A serine on one strand of the target, a PilZ domain-containing protein from Pseudomonadota, offers its backbone as a hydrogen-bonding partner. The starting design, a 93-residue minibinder, runs a loop past this serine and rests two helices against a nearby patch of leucine and isoleucine.

Target sequence: MSAAFPLKPEELESGRVVRLMSIERDEFFRMLPGGAGLPLVHRGETVCGSGWALTAEVQPSLNIGLLSLPRLRVQIDFVPADAAKMLEFMSRFDRHFQRGGG

Starting binder: SLFNIKVNILFPPEDNQDEGEGELILWILREMYRIILRYRRTGAVSPRMLRALIREFLANARSAIAYFRPRLSRASYRRFRRRLRRYMREVSQ

Folding the sequences together gives this model.
């Protein structure tokens, strides 16, 4: 199932996609190879693959009752911006990360 | 939290952060509800522990209802509340 969220015209134009996720930063990077494919190259705080670069910024947690949910702002820059490749990547990425933990 | 649920991998929709977080919270609360029903059916925990789990679930559910009331659209909030209140009633039986 192509469960990717639609890409906006401005995302396709700029080559930049932002995802707001509820996941711990360390766990996100542990899971990233399955969602983005290999090889991955870490360059400081940036993780790079073929035609893309990714950063993840921790945001304040969502707190509801005794629940405390992490928030992570993930930014993916595609160079060059290529609609077909962006849709393919984001379909795999979104599908990989849409599962609940247990 | 007494439930030990790890929520490391849900991805809320980007178009409306509140709607995405609402779906995530509802998913979490449904898992808590399922755990409570399983323990009640199987007797896997003491009655004291079961009551504590139910108390925590209800507190979280009430907090979620209050948190999302001003944040979701009227239609989304009503659906969220209806589903959650059903779980709350069922664990209290």
């Amino acid at each position: 199932m192509s469960a990717a969220f639609p890409l906006k015209p401005e995302e396709l134009e700029s080559g930049r996609v932002v995802r707001l996720m509820s996941i711990e930063r360390d766990e996100f990077f542990r899971m990233l190879p399955g969602g983005a494919g290999l090889p991955l190259v870490h360059r400081g705080e940036t993780v790079c693959g073929s035609g893309w670069a990714l950063t993840a910024e921790v945001q304040p947690s969502l707190n509801i009752g005794l629940l405390s949910l992490p928030r992570l702002r993930v930014q993916i820059d595609f160079v060059p911006a290529d609609a077909a490749k962006m849709l393919e990547f984001m379909s795999r990425f979104d599908r990989h990360f849409q599962r609940g933990g247990g | 939290s007494l439930f030990n649920i790890k929520v490391n991998i849900l991805f809320p929709p980007e178009d409306n952060q509140d709607e995405g977080e609402g779906e995530l919270i509802l998913w979490i609360l449904r898992e808590m509800y399922r755990i409570i029903l399983r323990y009640r059916r199987t007797g896997a925990v003491s009655p004291r522990m079961l009551r504590a789990l139910i108390r925590e679930f209800l507190a979280n559910a009430r907090s979620a209802i209050a948190y999302f009331r001003p944040r979701l659209s009227r239609a989304s909030y009503r659906r969220f509340r209806r589903r959650l209140r059903r779980y709350m009633r069922e664990v209290s039986q």

All structures and binding effects here are computed, and it would take experiments to confirm them.

## Round 1: L10I

Binder Leu10, in the loop, makes a backbone hydrogen bond with target Ser22 and touches Arg99. Changing it to isoleucine leaves predicted affinity about the same, so the starting design stays. Ile10 lies against target Phe97 instead, and binder Phe11 loses target Met21, which suggests an even exchange of contacts.

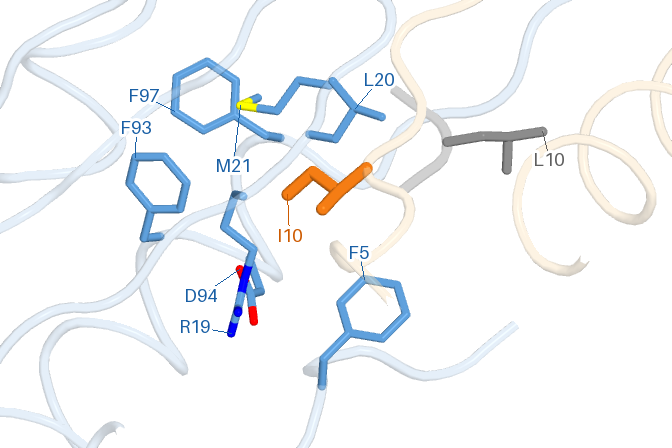
L10I near target Phe5, Met21 and Phe97, with the old side chain in gray (overlaid on the new pose), the new one in orange and target residues in blue. Each close-up shows one of several predicted models, with close polar atoms joined by dashes; a bond that most other predictions lack is treated as absent in the text.

## Round 2: L10I and F80L

The same substitution at the contact with target Ser22 and Arg99 comes with F80L, in the binder's third helix, where Phe80 has no lasting target contact. The pair is predicted to be neutral and is dropped. Leu80 also stays off the target. Ile10 now meets target Phe5, Arg19, Met21, Phe93, Asp94 and Phe97, but this packing may only offset the missing hydrogen bond.

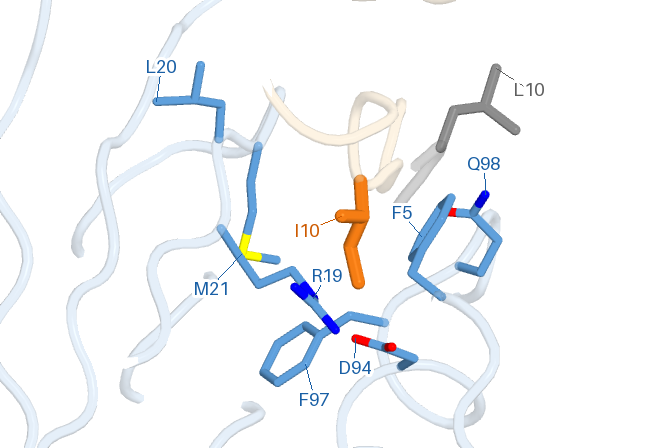
L10I among target Phe5, Met21, Asp94 and Phe97, with the old binder overlaid on the new pose.

## Round 3: L10P and F11Y

Proline replaces binder Leu10, the partner of target Ser22, and tyrosine replaces Phe11, which rests on target Phe5, Arg19 and Met21. There is no clear predicted gain or loss, and neither is kept. Pro10, lacking a backbone NH, only grazes target Leu20 and Met21, while Tyr11 contacts target Phe5 and Leu20. The contacts don't explain why this costs so little.

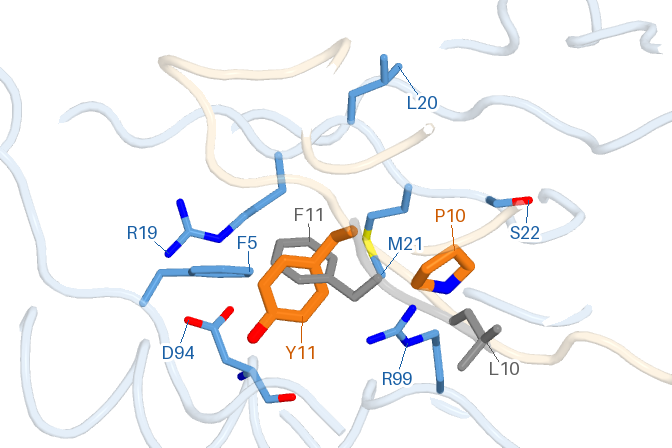
L10P and F11Y beside target Phe5, Leu20, Met21 and Ser22.

## Round 4: V7F

Val7, a binder loop residue touching target Leu69, grows into phenylalanine. Predicted affinity holds level, and valine stays. The ring reaches the same leucine, so the extra bulk apparently finds nothing more to cover.

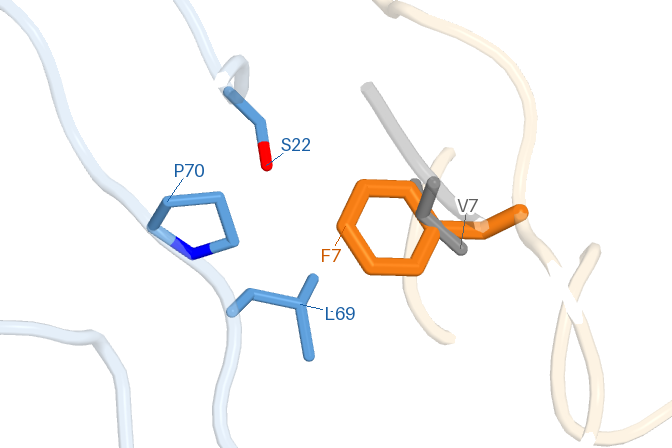
V7F with target Ser22, Leu69 and Pro70.

## Round 5: I28M

In the binder's first helix, Ile28 sits against target Leu67 and Leu69. Methionine makes little predicted difference and is not adopted. Met28 retains Leu69, while binder Ile25 and Leu29 pick up Leu67, so the neighbors seem to compensate.

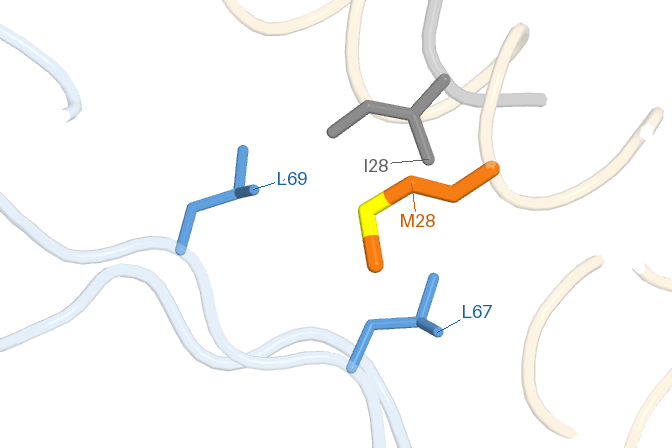
I28M next to target Leu67 and Leu69.

## Round 6: L10E

Glutamate puts a negative charge where binder Leu10 meets target Ser22 and Arg99. Predicted binding is essentially unchanged, leaving the start as the best design so far. Glu10 only brushes target Met21, Ser22, Phe97 and Arg99, without a salt bridge. Such varied residues being tolerated suggests that position 10 is loosely seated in this version of the loop.

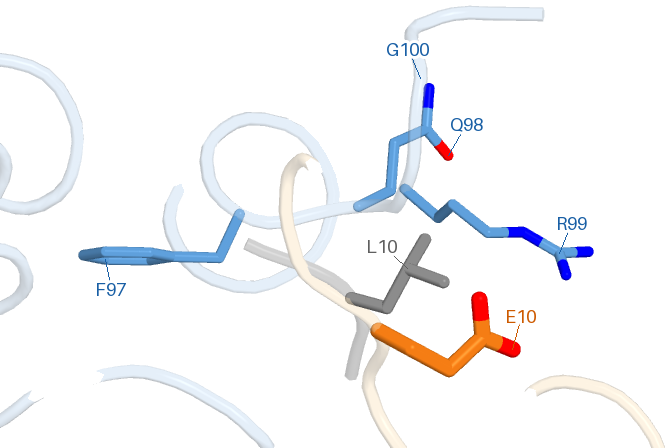
L10E near target Phe97, Gln98 and Arg99.

## Round 7: I9R

Binder Ile9, which touches target Met31, becomes arginine. This is predicted to stabilize the complex, and I9R is carried forward. Arg9 makes a backbone hydrogen bond with target Ser22, and binder Leu10 gains contact with target Phe97. Since that bond uses the main chain, the benefit may come from how the loop settles more than from the added charge.

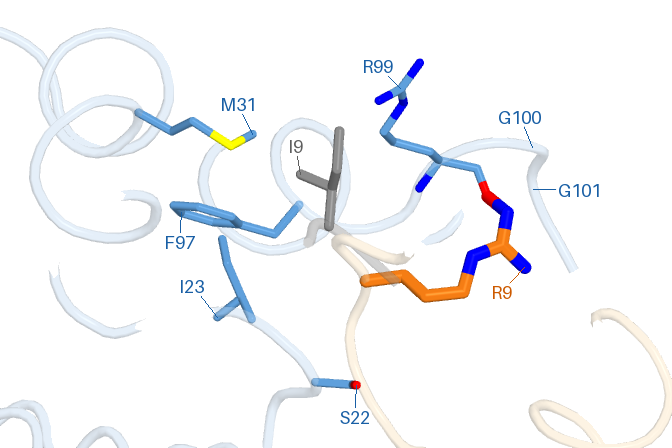
I9R with target Ser22, Ile23, Met31 and Phe97.

## Round 8: I25Y

Tyrosine replaces Ile25, which faces target Leu62 and Ile64 from the binder's first helix. Predicted affinity falls, so isoleucine stays. Tyr25 keeps both partners, adds target Leu67 and Leu69, and hydrogen bonds to the backbone of Ile64 and Leu67. However, binder Ile28 loses target Leu67, and binder Phe11 loses target Arg71. The large ring probably gains its contacts at the expense of the surrounding fit.

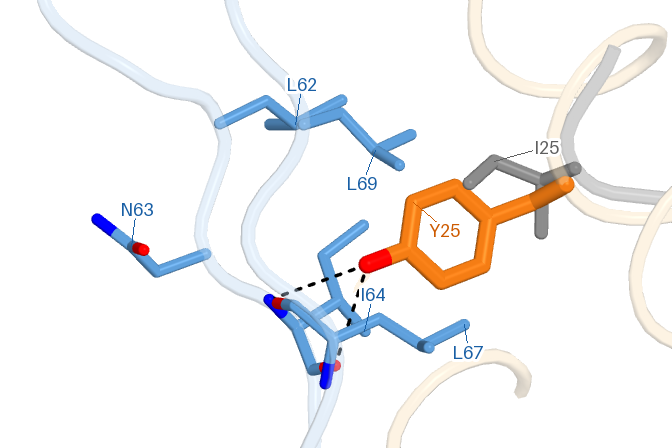
I25Y against target Leu62, Ile64, Leu67 and Leu69.

## Round 9: L24E

Binder Leu24, also in the first helix, touches target Leu69. Swapping it for glutamate gives a predicted loss, and leucine is retained. Glu24 still reaches Leu69 and forms a salt bridge with target Arg99, which binder Arg9 and Trp27 now touch too. Pulling a carboxylate out of water beside a leucine may cost more than the ion pair returns.

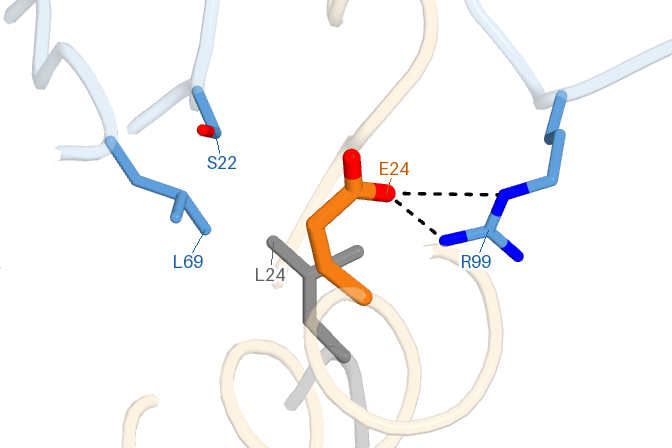
L24E with target Ser22, Leu69 and Arg99.

## Round 10: F68M

Phe68, in the binder's second helix, leans on target Ile64. Methionine here is predicted to destabilize the complex and is discarded. Met68 has no persistent target partner, and binder Phe11 loses target Arg71. Binder Val7 and Leu24 gain contact with target Ser22, but that apparently cannot replace the ring against Ile64.

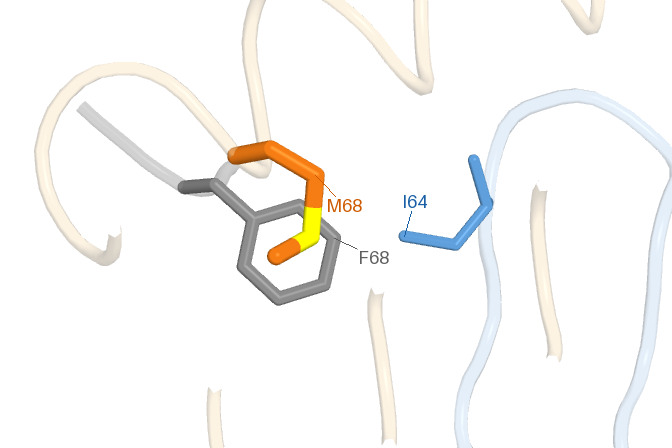
F68M beside target Ile64.

## Round 11: Q17I and I25Y

Binder Gln17, which lies on target Leu20, becomes isoleucine, while Ile25, on target Leu62 and Ile64, becomes tyrosine. Predicted affinity falls sharply, and both are dropped. Ile17 hardly reaches Leu20. Tyr25 contacts target Ile64, Leu67 and Leu69 and bonds to the Ile64 backbone, but binder Phe11 loses target Met21 and Arg71, and binder Ile28 loses Leu67. The disruption resembles round 8, and Q17I plausibly adds to it, at least alongside tyrosine.

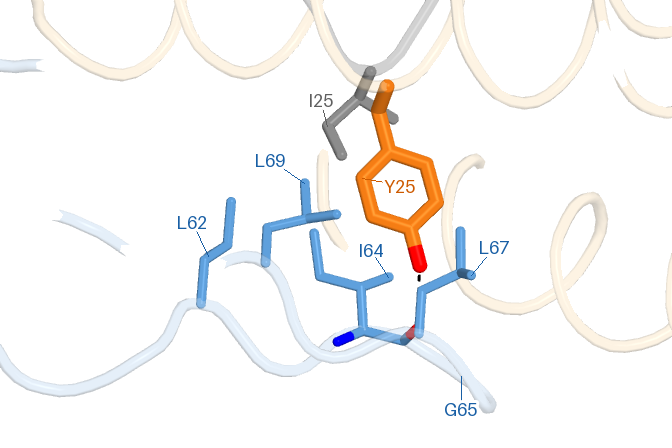
I25Y with target Leu62, Ile64, Leu67 and Leu69.

## Round 12: L10I

With Arg9 in place, binder Leu10 touches target Phe5, Arg19, Met21, Asp94, Phe97 and Gln98, and shares a backbone hydrogen bond with Phe97. Isoleucine now brings a predicted gain and joins I9R in the best design so far.

Ile10 occupies much the same pocket, adding target Phe93 while giving up Gln98 and the hydrogen bond. Its branched shape may fit better once Arg9 holds the loop against target Ser22. The same substitution is neutral in round 1, so its value depends on its neighbor.

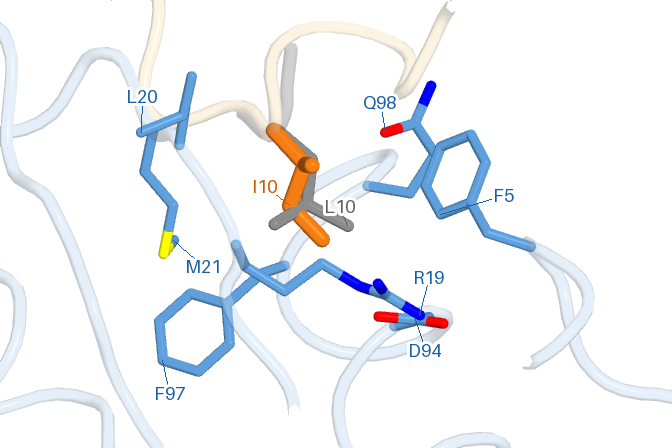
L10I among target Phe5, Arg19, Met21 and Phe97.

## Round 13: N8D

Binder Asn8 at this stage shares a backbone hydrogen bond with target Ser22 and touches Ile23. With aspartate, predicted affinity falls, so asparagine remains. The binder shifts, leaving Asp8 only skimming target Arg99. Binder Arg9 loses its bond to Ser22, and Ile10 moves from target Phe5 and Arg19 toward Ile23 and Met31. The added charge seems to upset the loop's alignment.

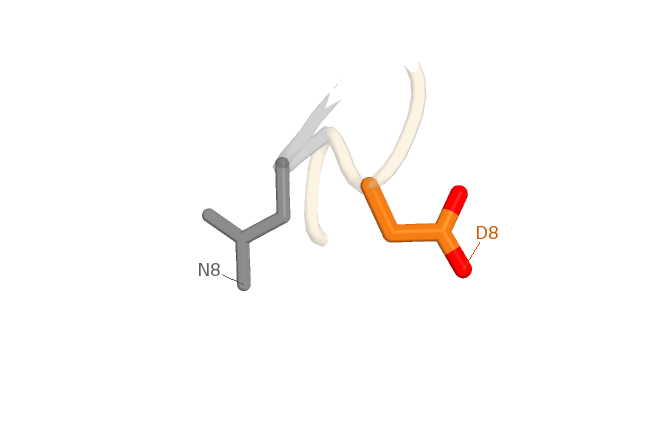
N8D with the old binder overlaid on the new pose and no target residue near enough to draw.

## Round 14: V7P and A59I

Proline replaces binder Val7, now in only light contact with target Ser22 and Leu69, and isoleucine replaces Ala59, a second-helix residue without a consistent partner. Predicted affinity rises, and both are carried forward.

Ile59 reaches target Leu66, while Pro7 just brushes target Leu69 and Arg99. Binder Arg9 gains target Ile23 and a salt bridge to Glu27, and binder Lys6 meets Arg99, though binder Ile10 loses target Arg19 and Phe93. Proline may restrain the loop while isoleucine extends the hydrophobic surface, but neither is tested alone.

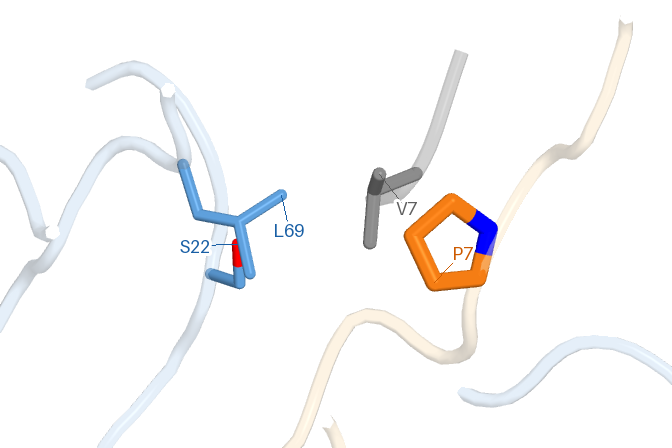
V7P near target Ser22 and Leu69.

## Round 15: S63R

Ser63, touching target Ile64 from the binder's second helix, becomes arginine. The predicted stability of the complex hardly moves, and serine stays. Arg63 keeps Ile64 and adds target Gly65 but forms no salt bridge, which may be why it offers no advantage.

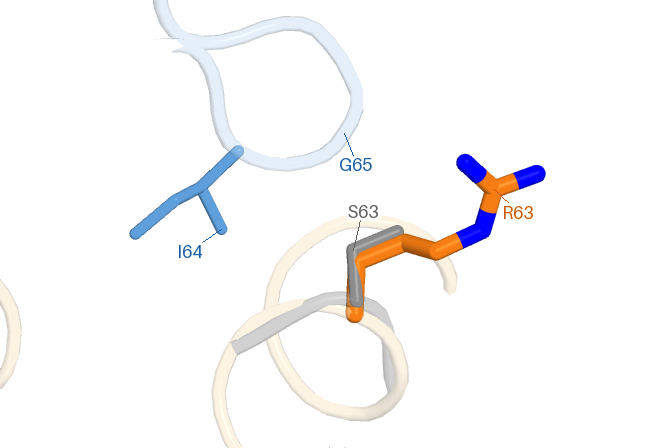
S63R beside target Ile64 and Gly65.

## Round 16: I10W and D15Y

Tryptophan replaces binder Ile10, which is nestled among target Phe5, Met21, Asp94, Phe97 and Gln98. Tyrosine replaces binder Asp15, the salt-bridge partner of target Lys8. The result is a predicted loss, and neither is kept.

Trp10 leaves the pocket and takes over the backbone bond to target Ser22 from binder Arg9, while Tyr15 trades the salt bridge for contact with target Pro6. An oversized ring, the missing ion pair or both could be responsible.

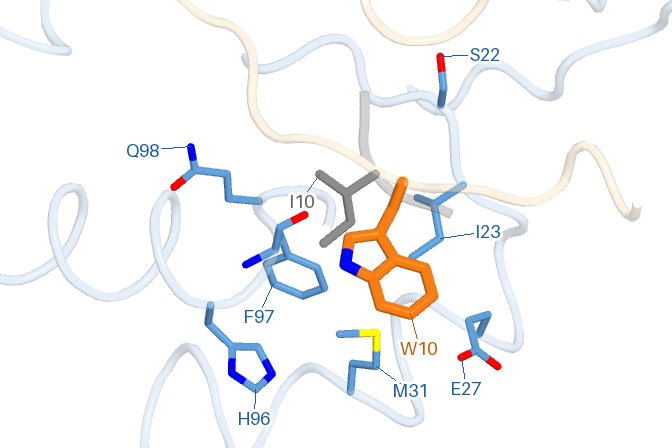
I10W near target Ser22, Ile23, Met31 and Phe97, with the old binder overlaid on the new pose.

## Round 17: I10P

Binder Ile10, in that same pocket by target Phe5, Met21 and Phe97, becomes proline. This is predicted to destabilize the complex greatly, so isoleucine stays. Pro10 lies along target Met21, Ser22 and Ile23, and binder Arg9 loses Ile23 and its salt bridge to target Glu27. Proline is tolerated alongside F11Y in round 3, so the likely difference is that the loop now has a well-fitted arrangement to lose.

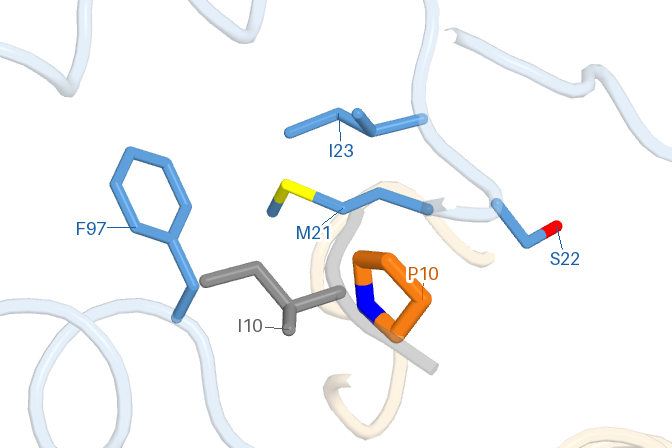
I10P with target Met21, Ser22, Ile23 and Phe97.

## Round 18: N8H

Binder Asn8 now hydrogen bonds to the backbone of target Arg99. Histidine produces a predicted loss and is set aside. His8 touches and hydrogen bonds to target Gln98 instead, and binder Met32 gains target Leu67. Together with N8D, this suggests that a small, neutral amide suits the position.

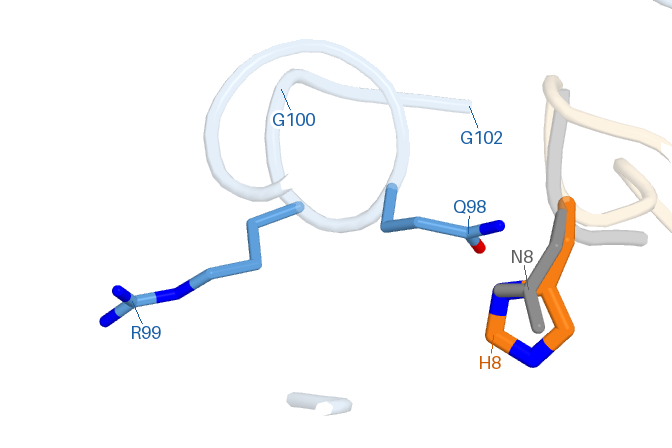
N8H beside target Gln98 and Arg99.

## The final design and what the target wants

The best design overall comes from round 14 and carries V7P, I9R, L10I and A59I. It shows a large predicted gain over the start, and its interface is modelled with confidence.

Final binder: SLFNIKPNRIFPPEDNQDEGEGELILWILREMYRIILRYRRTGAVSPRMLRALIREFLINARSAIAYFRPRLSRASYRRFRRRLRRYMREVSQ

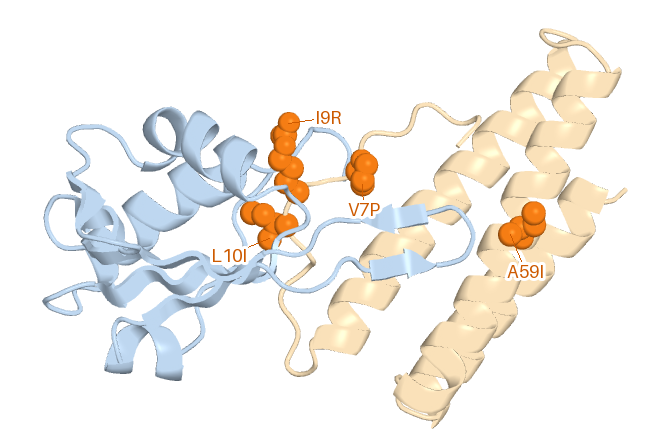
The whole final complex, with the target in pale blue, the binder in pale orange and the side chains changed from the start as orange spheres.

The predictions favor a binder loop that pairs with the target's strand, through backbone hydrogen bonds from Arg9 to target Ser22 and from Phe11 to target Leu20. Arginine at binder position 9 can also reach target Glu27, and with it present, isoleucine is preferred at 10, between target Phe5, Met21 and Phe97. Asparagine is favored at 8. Binder Asp15 and Glu21 supply salt bridges to target Lys8 and Arg71, though neither is tested in isolation.

Against target Leu62, Ile64, Leu66, Leu67 and Leu69, the predictions favor closely fitting hydrophobic side chains on the binder's helices: leucine at 24, isoleucine at 25, isoleucine or methionine at 28, and phenylalanine at 68. Binder Ile59 and Pro7 are supported as a pair.

They weigh against tyrosine at 25, glutamate at 24, methionine at 68, aspartate or histidine at 8, and, once the loop is seated, proline at 10 or the I10W and D15Y combination. On this target, a new hydrogen bond or salt bridge is not enough for a predicted gain if the surrounding fit suffers.